How does a helical minibinder cover a patch of greasy loops while also accommodating the arginines around it? That was the problem posed by this target, a bacterial DUF1499 domain-containing protein. Nothing here was measured at the bench: the structures and the effects on binding were all computed.

Target sequence: MGACPAAPKCVSSDENRPAHKVSPFEIVVPAAEAWRIVRSLVSDLPRTQIVTATSDYIHAECSSRIFGFIDDLELHLRASQGIIAVRSVARLGYSDLGVNRRRVERLRALLRGRGVIK

Starting binder, 92 residues: SEARRLARELRALMREFREAMEEAFALIAENPEAEEPFGELSEDMIADYSQLLDDYEAWEASGGRDVELGRRLVRAIKRSIRRIRRWLRRYR

In silico complex, binder last:
């Protein structure tokens, strides 16, 4: 997953800069099970379409119904570290008004509710 | 009906909000000095915008029939548009 641009429209668990940083998802079930559940949840998110899915990577396009802007959601299974890394970024503009951080934290709540992550 | 009138008003306001954001992005593309001040504006708007998105999801789930929520959405979007337009006047 690539680095965040400087503009406040991107969050990533690979970032160290506080404006862009989110925690990775720390899995508490076998990695293959966590990944299956993550893929299912992402495919069921509103206005979300998976573009690429492999055994350890997902890229999905997310759109705002209100405004039609396209954001990219990326997930990378890092089984040896017991985490799923995440990045969420707006394609255009100079601010996302916090939408990408909101998306990551909502996905965290869903995964936590399923008992998949801490 | 009032629900139907509010739905039409909301669609118009959503277009106006998008246009205001696009105008701000265009201004920044022509005047990069405006990027940091726009970042400050957007940071100040995050909580209100998050609430607006939650309210819109609830309103949509009602099939657009929750009139009181629709009125609240109209007011919230108008406030957001006014903040962006005030910013635009300042930096144009």

The binder's first two helices lay against target loop residues Ile66, Phe67, Tyr94 and Leu97, and acidic side chains on helix 2 met target Arg65, Arg102 and Arg106. Each candidate was made from, and compared with, the best design so far, which I call the parent sequence.

The first candidate changed methionine 21 to proline, isoleucine 46 to glutamate, tyrosine 49 to phenylalanine and glutamate 57 to lysine. Given these substitutions, the model expected greatly diminished binding. Binder Met21, Ile46 and Tyr49 had surrounded target Leu97, while Glu57 paired with target Arg106. No reliable pose emerged, leaving a helix-breaking proline, a buried acid and charge reversal all as suspects.

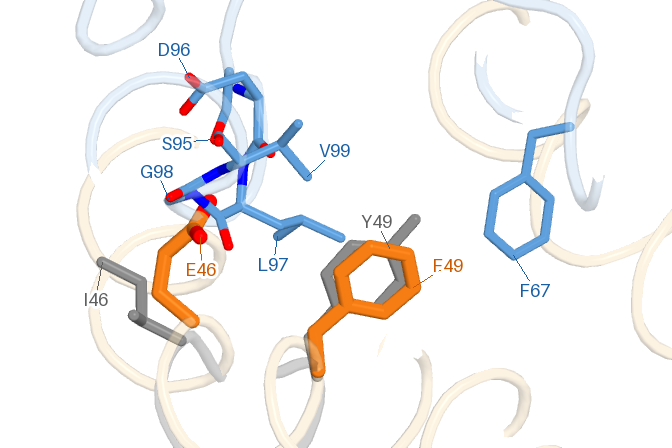
Isoleucine 46 to glutamate and tyrosine 49 to phenylalanine, overlaid on the earlier pose, with old side chains gray, new ones orange and target residues, including Phe67 and Leu97, blue. Dashes in these pictures mark polar contacts in a single prediction; some don't hold up in repeat predictions, and the text doesn't count them.

The aspartate 54 to phenylalanine candidate was predicted to perform far worse than the parent sequence. On helix 2, Asp54 had formed a salt bridge with target Arg102. A phenyl ring cannot supply that countercharge, which may be why the binder could no longer be placed with confidence.

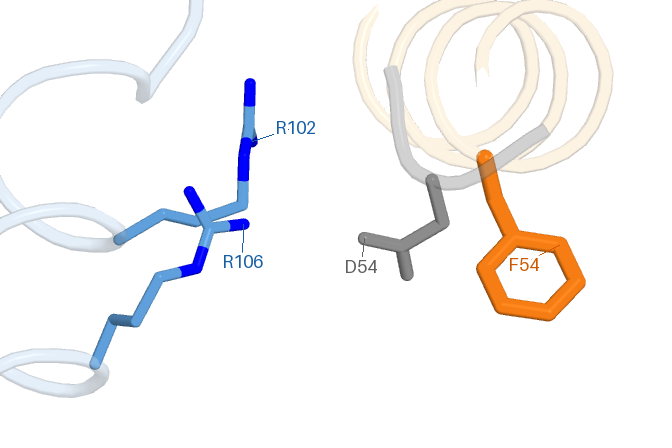
Aspartate 54 to phenylalanine, beside target Arg102 and Arg106.

Changing phenylalanine 17 to tyrosine and isoleucine 46 to proline severely undermined the modelled interaction. Binder Phe17 had rested against target Phe67 and Leu97, and Ile46 against target Leu97 and Gly98. The pose became uncertain, perhaps because a hydroxyl entered a nonpolar patch or because proline distorted helix 2.

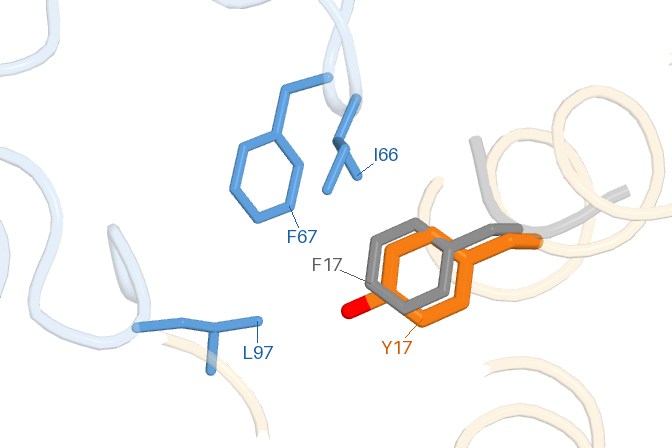
Phenylalanine 17 to tyrosine, with target Ile66, Phe67 and Leu97.

A candidate combining glutamate 35 to aspartate, tyrosine 49 to phenylalanine, leucine 53 to isoleucine and glutamate 60 to valine was predicted to engage the target much less strongly than the parent sequence. The original side chains had spanned the site from target Tyr94 through Leu97 and Arg102 to a salt bridge with Arg65. Most of these substitutions looked conservative, but without a dependable pose none could be cleared or blamed.

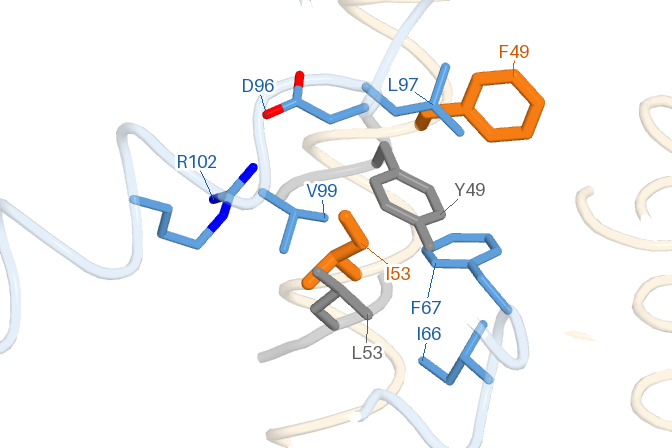
Tyrosine 49 to phenylalanine and leucine 53 to isoleucine, near target Phe67, Leu97 and Arg102.

Given phenylalanine 25 to valine, the model expected diminished binding. The ring on helix 1 had touched target Gly93 and Tyr94, whereas valine reached only Gly93. Binder Phe38 also shifted from target Ser95 to Tyr94, apparently without making up the loss.

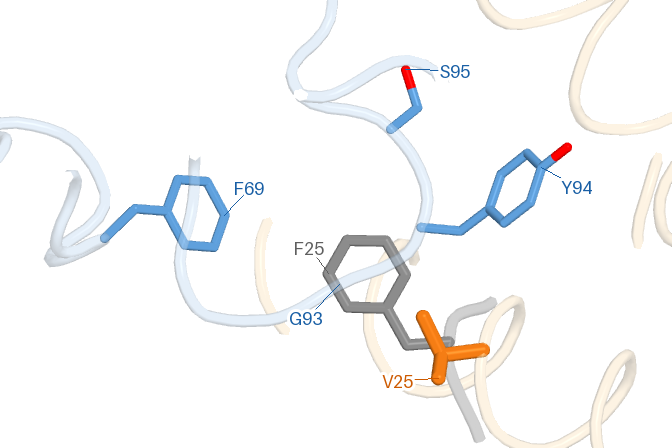
Phenylalanine 25 to valine, beside target Gly93 and Tyr94.

With leucine 52 to alanine, aspartate 54 to leucine, glutamate 57 to asparagine and glutamate 60 to arginine, predicted performance fell far below the parent sequence. The acids had bridged to target Arg102, Arg106 and Arg65 respectively, while binder Leu52 merely grazed target Ile66. No convincing complex resulted, plausibly because helix 2 had lost its charge complementarity.

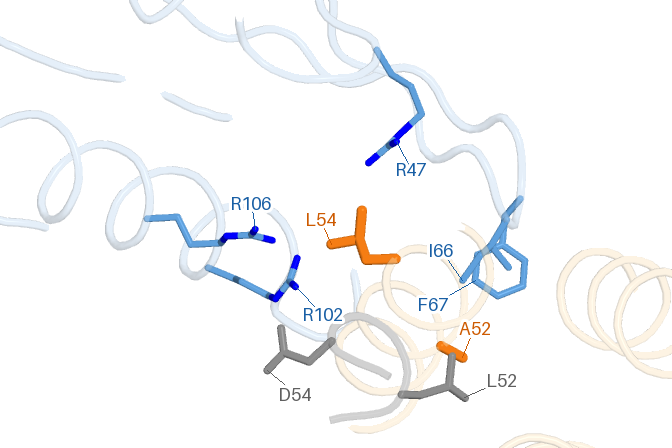
Aspartate 54 to leucine and leucine 52 to alanine, overlaid on the earlier pose near target Ile66, Arg102 and Arg106.

Together, methionine 45 to alanine, leucine 53 to alanine, tyrosine 56 to leucine and glutamate 57 to aspartate badly undermined the computed interaction. These helix 2 positions had met target Leu97, Arg102, Ile66 and Arg106 respectively. Every replacement was smaller, so lost reach was a reasonable explanation, though the pose was too uncertain to confirm it.

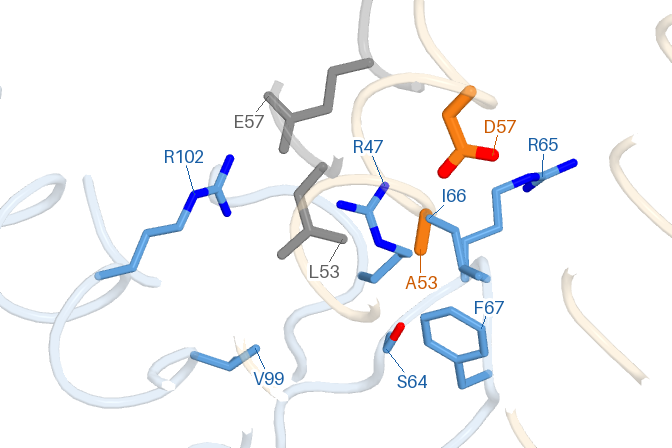
Leucine 53 to alanine and glutamate 57 to aspartate, overlaid on the earlier pose near target Ile66 and Arg102.

The candidate carrying phenylalanine 17 to tryptophan and isoleucine 46 to methionine was expected to engage the target far less strongly than the parent sequence. Both original residues had leaned on target Leu97. The replacements were still hydrophobic yet gave no trustworthy pose, suggesting that shape mattered here too.

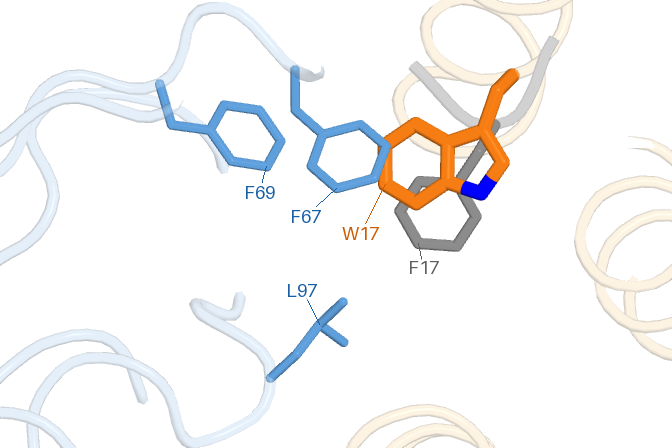
Phenylalanine 17 to tryptophan, with target Phe67, Phe69 and Leu97.

Given alanine 29 to tryptophan and tyrosine 56 to isoleucine, the model expected sharply diminished binding. Binder Ala29 had just brushed target Tyr94, and binder Tyr56 had covered target Ile66. A bulky indole might have crowded the Tyr94 loop, but there was no reliable complex to inspect.

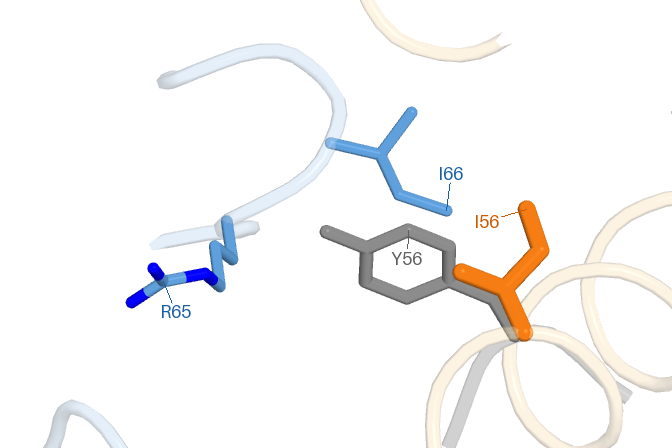
Tyrosine 56 to isoleucine, overlaid on the earlier pose beside target Arg65 and Ile66.

Phenylalanine 25 to methionine plus leucine 52 to alanine performed far worse than the parent sequence in the prediction. Met25 kept the contacts with target Gly93 and Tyr94, and position 52 lost only a marginal touch on target Ile66. The contacts did not explain so large a drop.

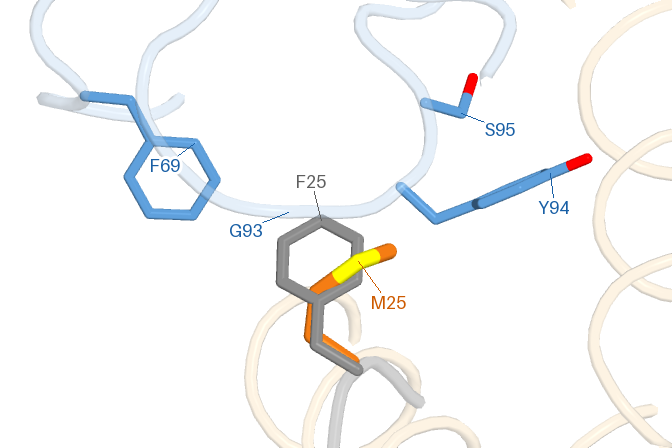
Phenylalanine 25 to methionine, near target Gly93 and Tyr94.

Changing phenylalanine 25 to aspartate reinforced the predicted interaction. Asp25 still touched target Gly93, but replaced packing against target Tyr94 with a hydrogen bond to its backbone. Loops often expose backbone amides, and a short acceptor may have suited this one, offering a bond that neither valine nor methionine had made. This candidate became the parent sequence.

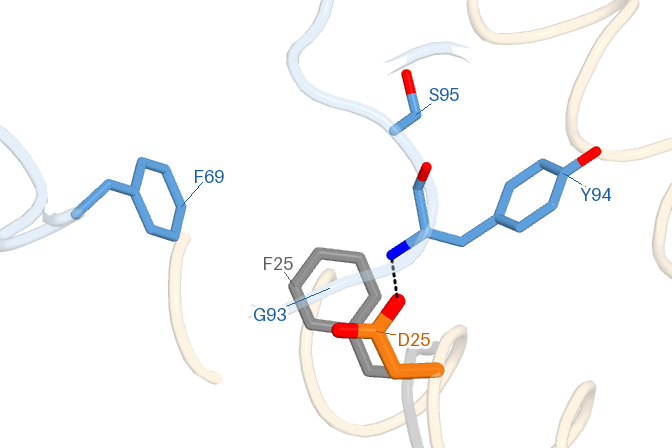
Phenylalanine 25 to aspartate, with target Gly93, Tyr94 and Ser95.

The methionine 14 to phenylalanine candidate was predicted to engage the target about as strongly as the parent sequence. Either side chain on helix 1 contacted target Ile66 and Phe67, so the ring found no new partner, and binder Arg18 lost its hydrogen bond to the target Phe67 backbone. Met14 stayed.

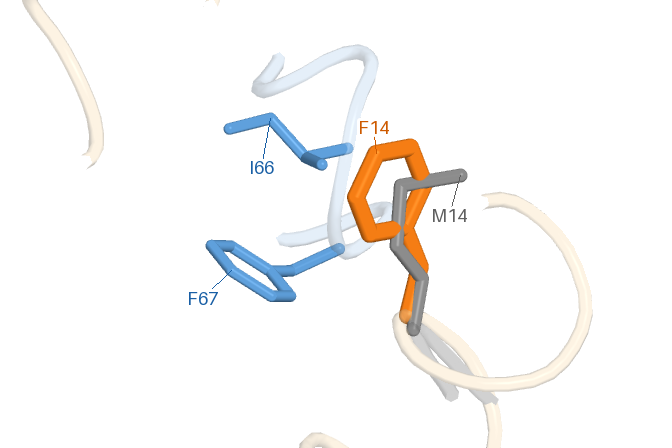
Methionine 14 to phenylalanine, beside target Ile66 and Phe67.

Given glutamate 22 to leucine and alanine 47 to proline, the model expected improved binding. Neither position had made a lasting target contact, but Leu22 now lay against Phe69 on a target strand, while Pro47 remained uninvolved. Binder Met21 gained target Phe67, and binder Tyr49 and Leu52 gained target Ile66. In exchange, binder Met14 lost Phe67, Tyr56 lost Ile66, and Glu60 lost a salt bridge to target Arg47. Leucine plausibly extended the hydrophobic patch, although proline may also have adjusted helix 2. Both substitutions were carried forward.

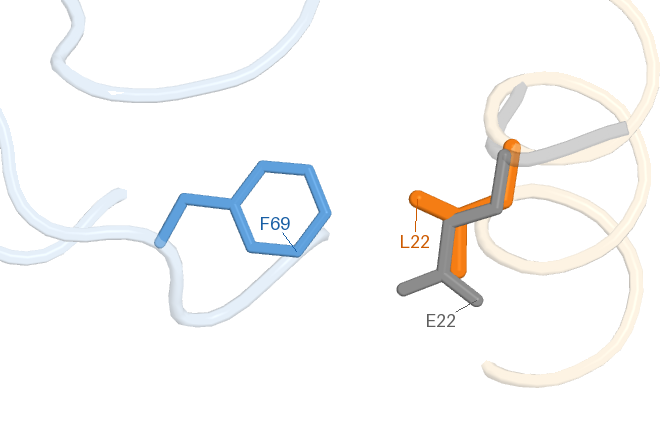
Glutamate 22 to leucine, beside target Phe69.

The candidate with arginine 18 to lysine, glutamate 35 to glutamine, tyrosine 56 to isoleucine and leucine 73 to isoleucine was predicted to outperform the parent sequence. Lys18 preserved the hydrogen bond to the target Phe67 backbone and the packing against Phe67 and Phe69. Gln35 stayed on target Tyr94, and position 73, in helix 3, remained outside the interface. Ile56 reached target Arg65 and Ile66, where tyrosine had by then touched only Arg65. Binder Phe17 also gained Ile66, while Tyr49 lost target Val99.

Better coverage of Ile66 may have helped, but no substitution was isolated. Ile56 had earlier fared badly alongside Trp29, so its companions or the changed background presumably mattered. All four substitutions entered the parent sequence.

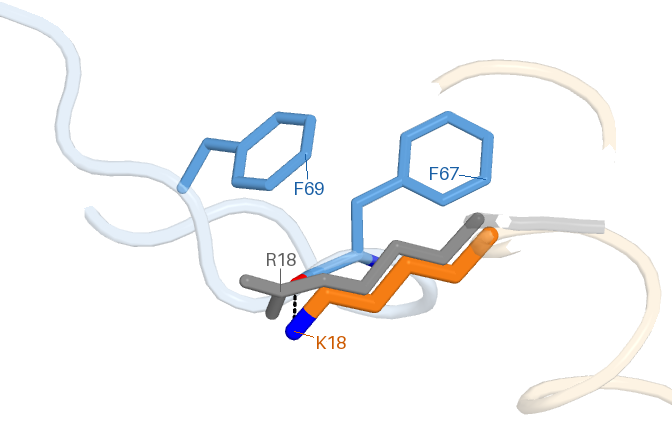
Arginine 18 to lysine, with target Phe67 and Phe69.

Changing phenylalanine 17 to lysine and isoleucine 56 to arginine deeply undermined the modelled interaction. Phe17 had contacted target Ile66, Phe67 and Leu97, and Ile56 target Arg65 and Ile66. The binder found no assured placement, probably because positive charges suited neither the greasy patch nor its neighbouring arginine.

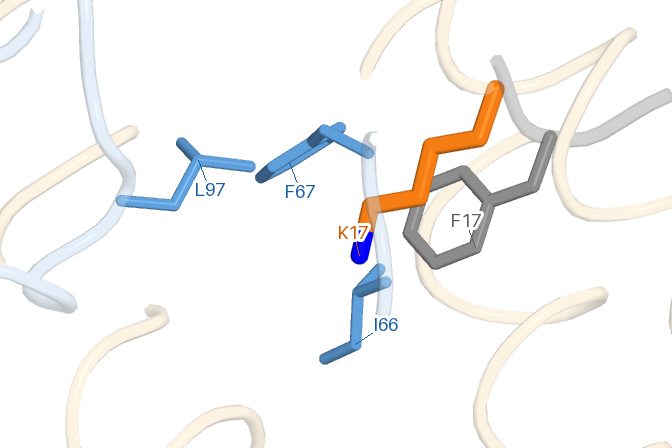
Phenylalanine 17 to lysine, near target Ile66, Phe67 and Leu97.

With leucine 22 to phenylalanine and leucine 53 to asparagine, the binder was predicted to engage the target less strongly than the parent sequence. Phe22 retained target Phe69, but Asn53 only skimmed target Arg65, Ile66 and Arg102, where leucine had packed against the latter two. Binder Ser50 lost its hydrogen bonding to Arg102 and Phe17 lost Ile66, although Tyr49 regained target Val99. That pattern pointed toward position 53 without proving it responsible.

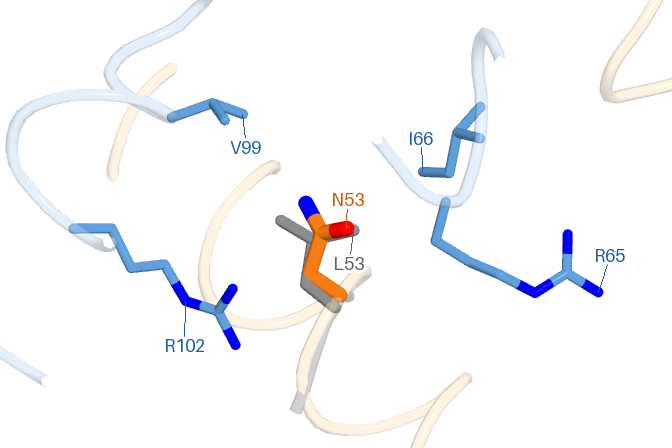
Leucine 53 to asparagine, with target Arg65, Ile66 and Arg102.

The best design overall therefore carried Lys18, Leu22, Asp25, Gln35, Pro47, Ile56 and Ile73. It was predicted to be far better than the starting binder, with a confidently modelled interface.

Final sequence: SEARRLARELRALMREFKEAMLEADALIAENPEAQEPFGELSEDMIPDYSQLLDDIEAWEASGGRDVELGRRIVRAIKRSIRRIRRWLRRYR

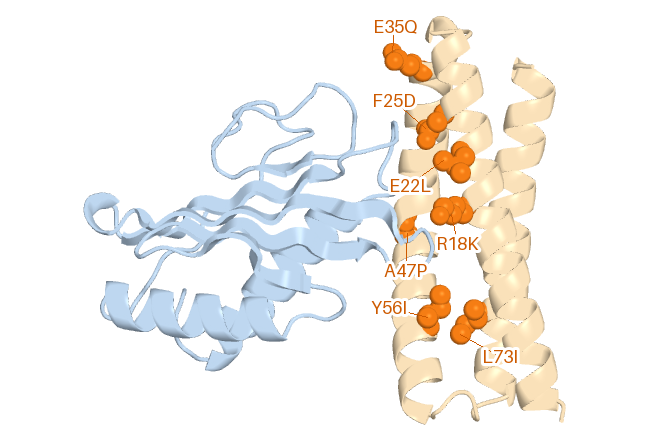
The whole final complex, with the target pale blue, the binder pale orange and side chains that differ from the start as orange spheres.

For this target, the predictions favored a closely fitted hydrophobic centre. Binder Met14, Phe17, Met21, Ile46, Tyr49, Leu52, Leu53 and Ile56 together covered target Ile66, Phe67 and Leu97, and Leu22 extended that surface to target Phe69. Around it they favored hydrogen-bonding side chains: lysine or arginine at 18 for the target Phe67 backbone, Asp25 for the target Tyr94 backbone, and Ser42 and Ser50 for target Ser95 and Arg102. Of these, Asp25 had the clearest support, as the only gain traced to a single substitution.

They also favored acids at binder positions 54, 57 and 60, facing target Arg102, Arg106 and Arg65. The clearest things to avoid were phenylalanine in place of Asp54 and valine at 25. More tentatively, since these came in combinations, the predictions disfavored stripping the other acids, adding bulk or polarity at 17, putting proline at 21 or 46, and replacing Leu53 with a small or polar side chain.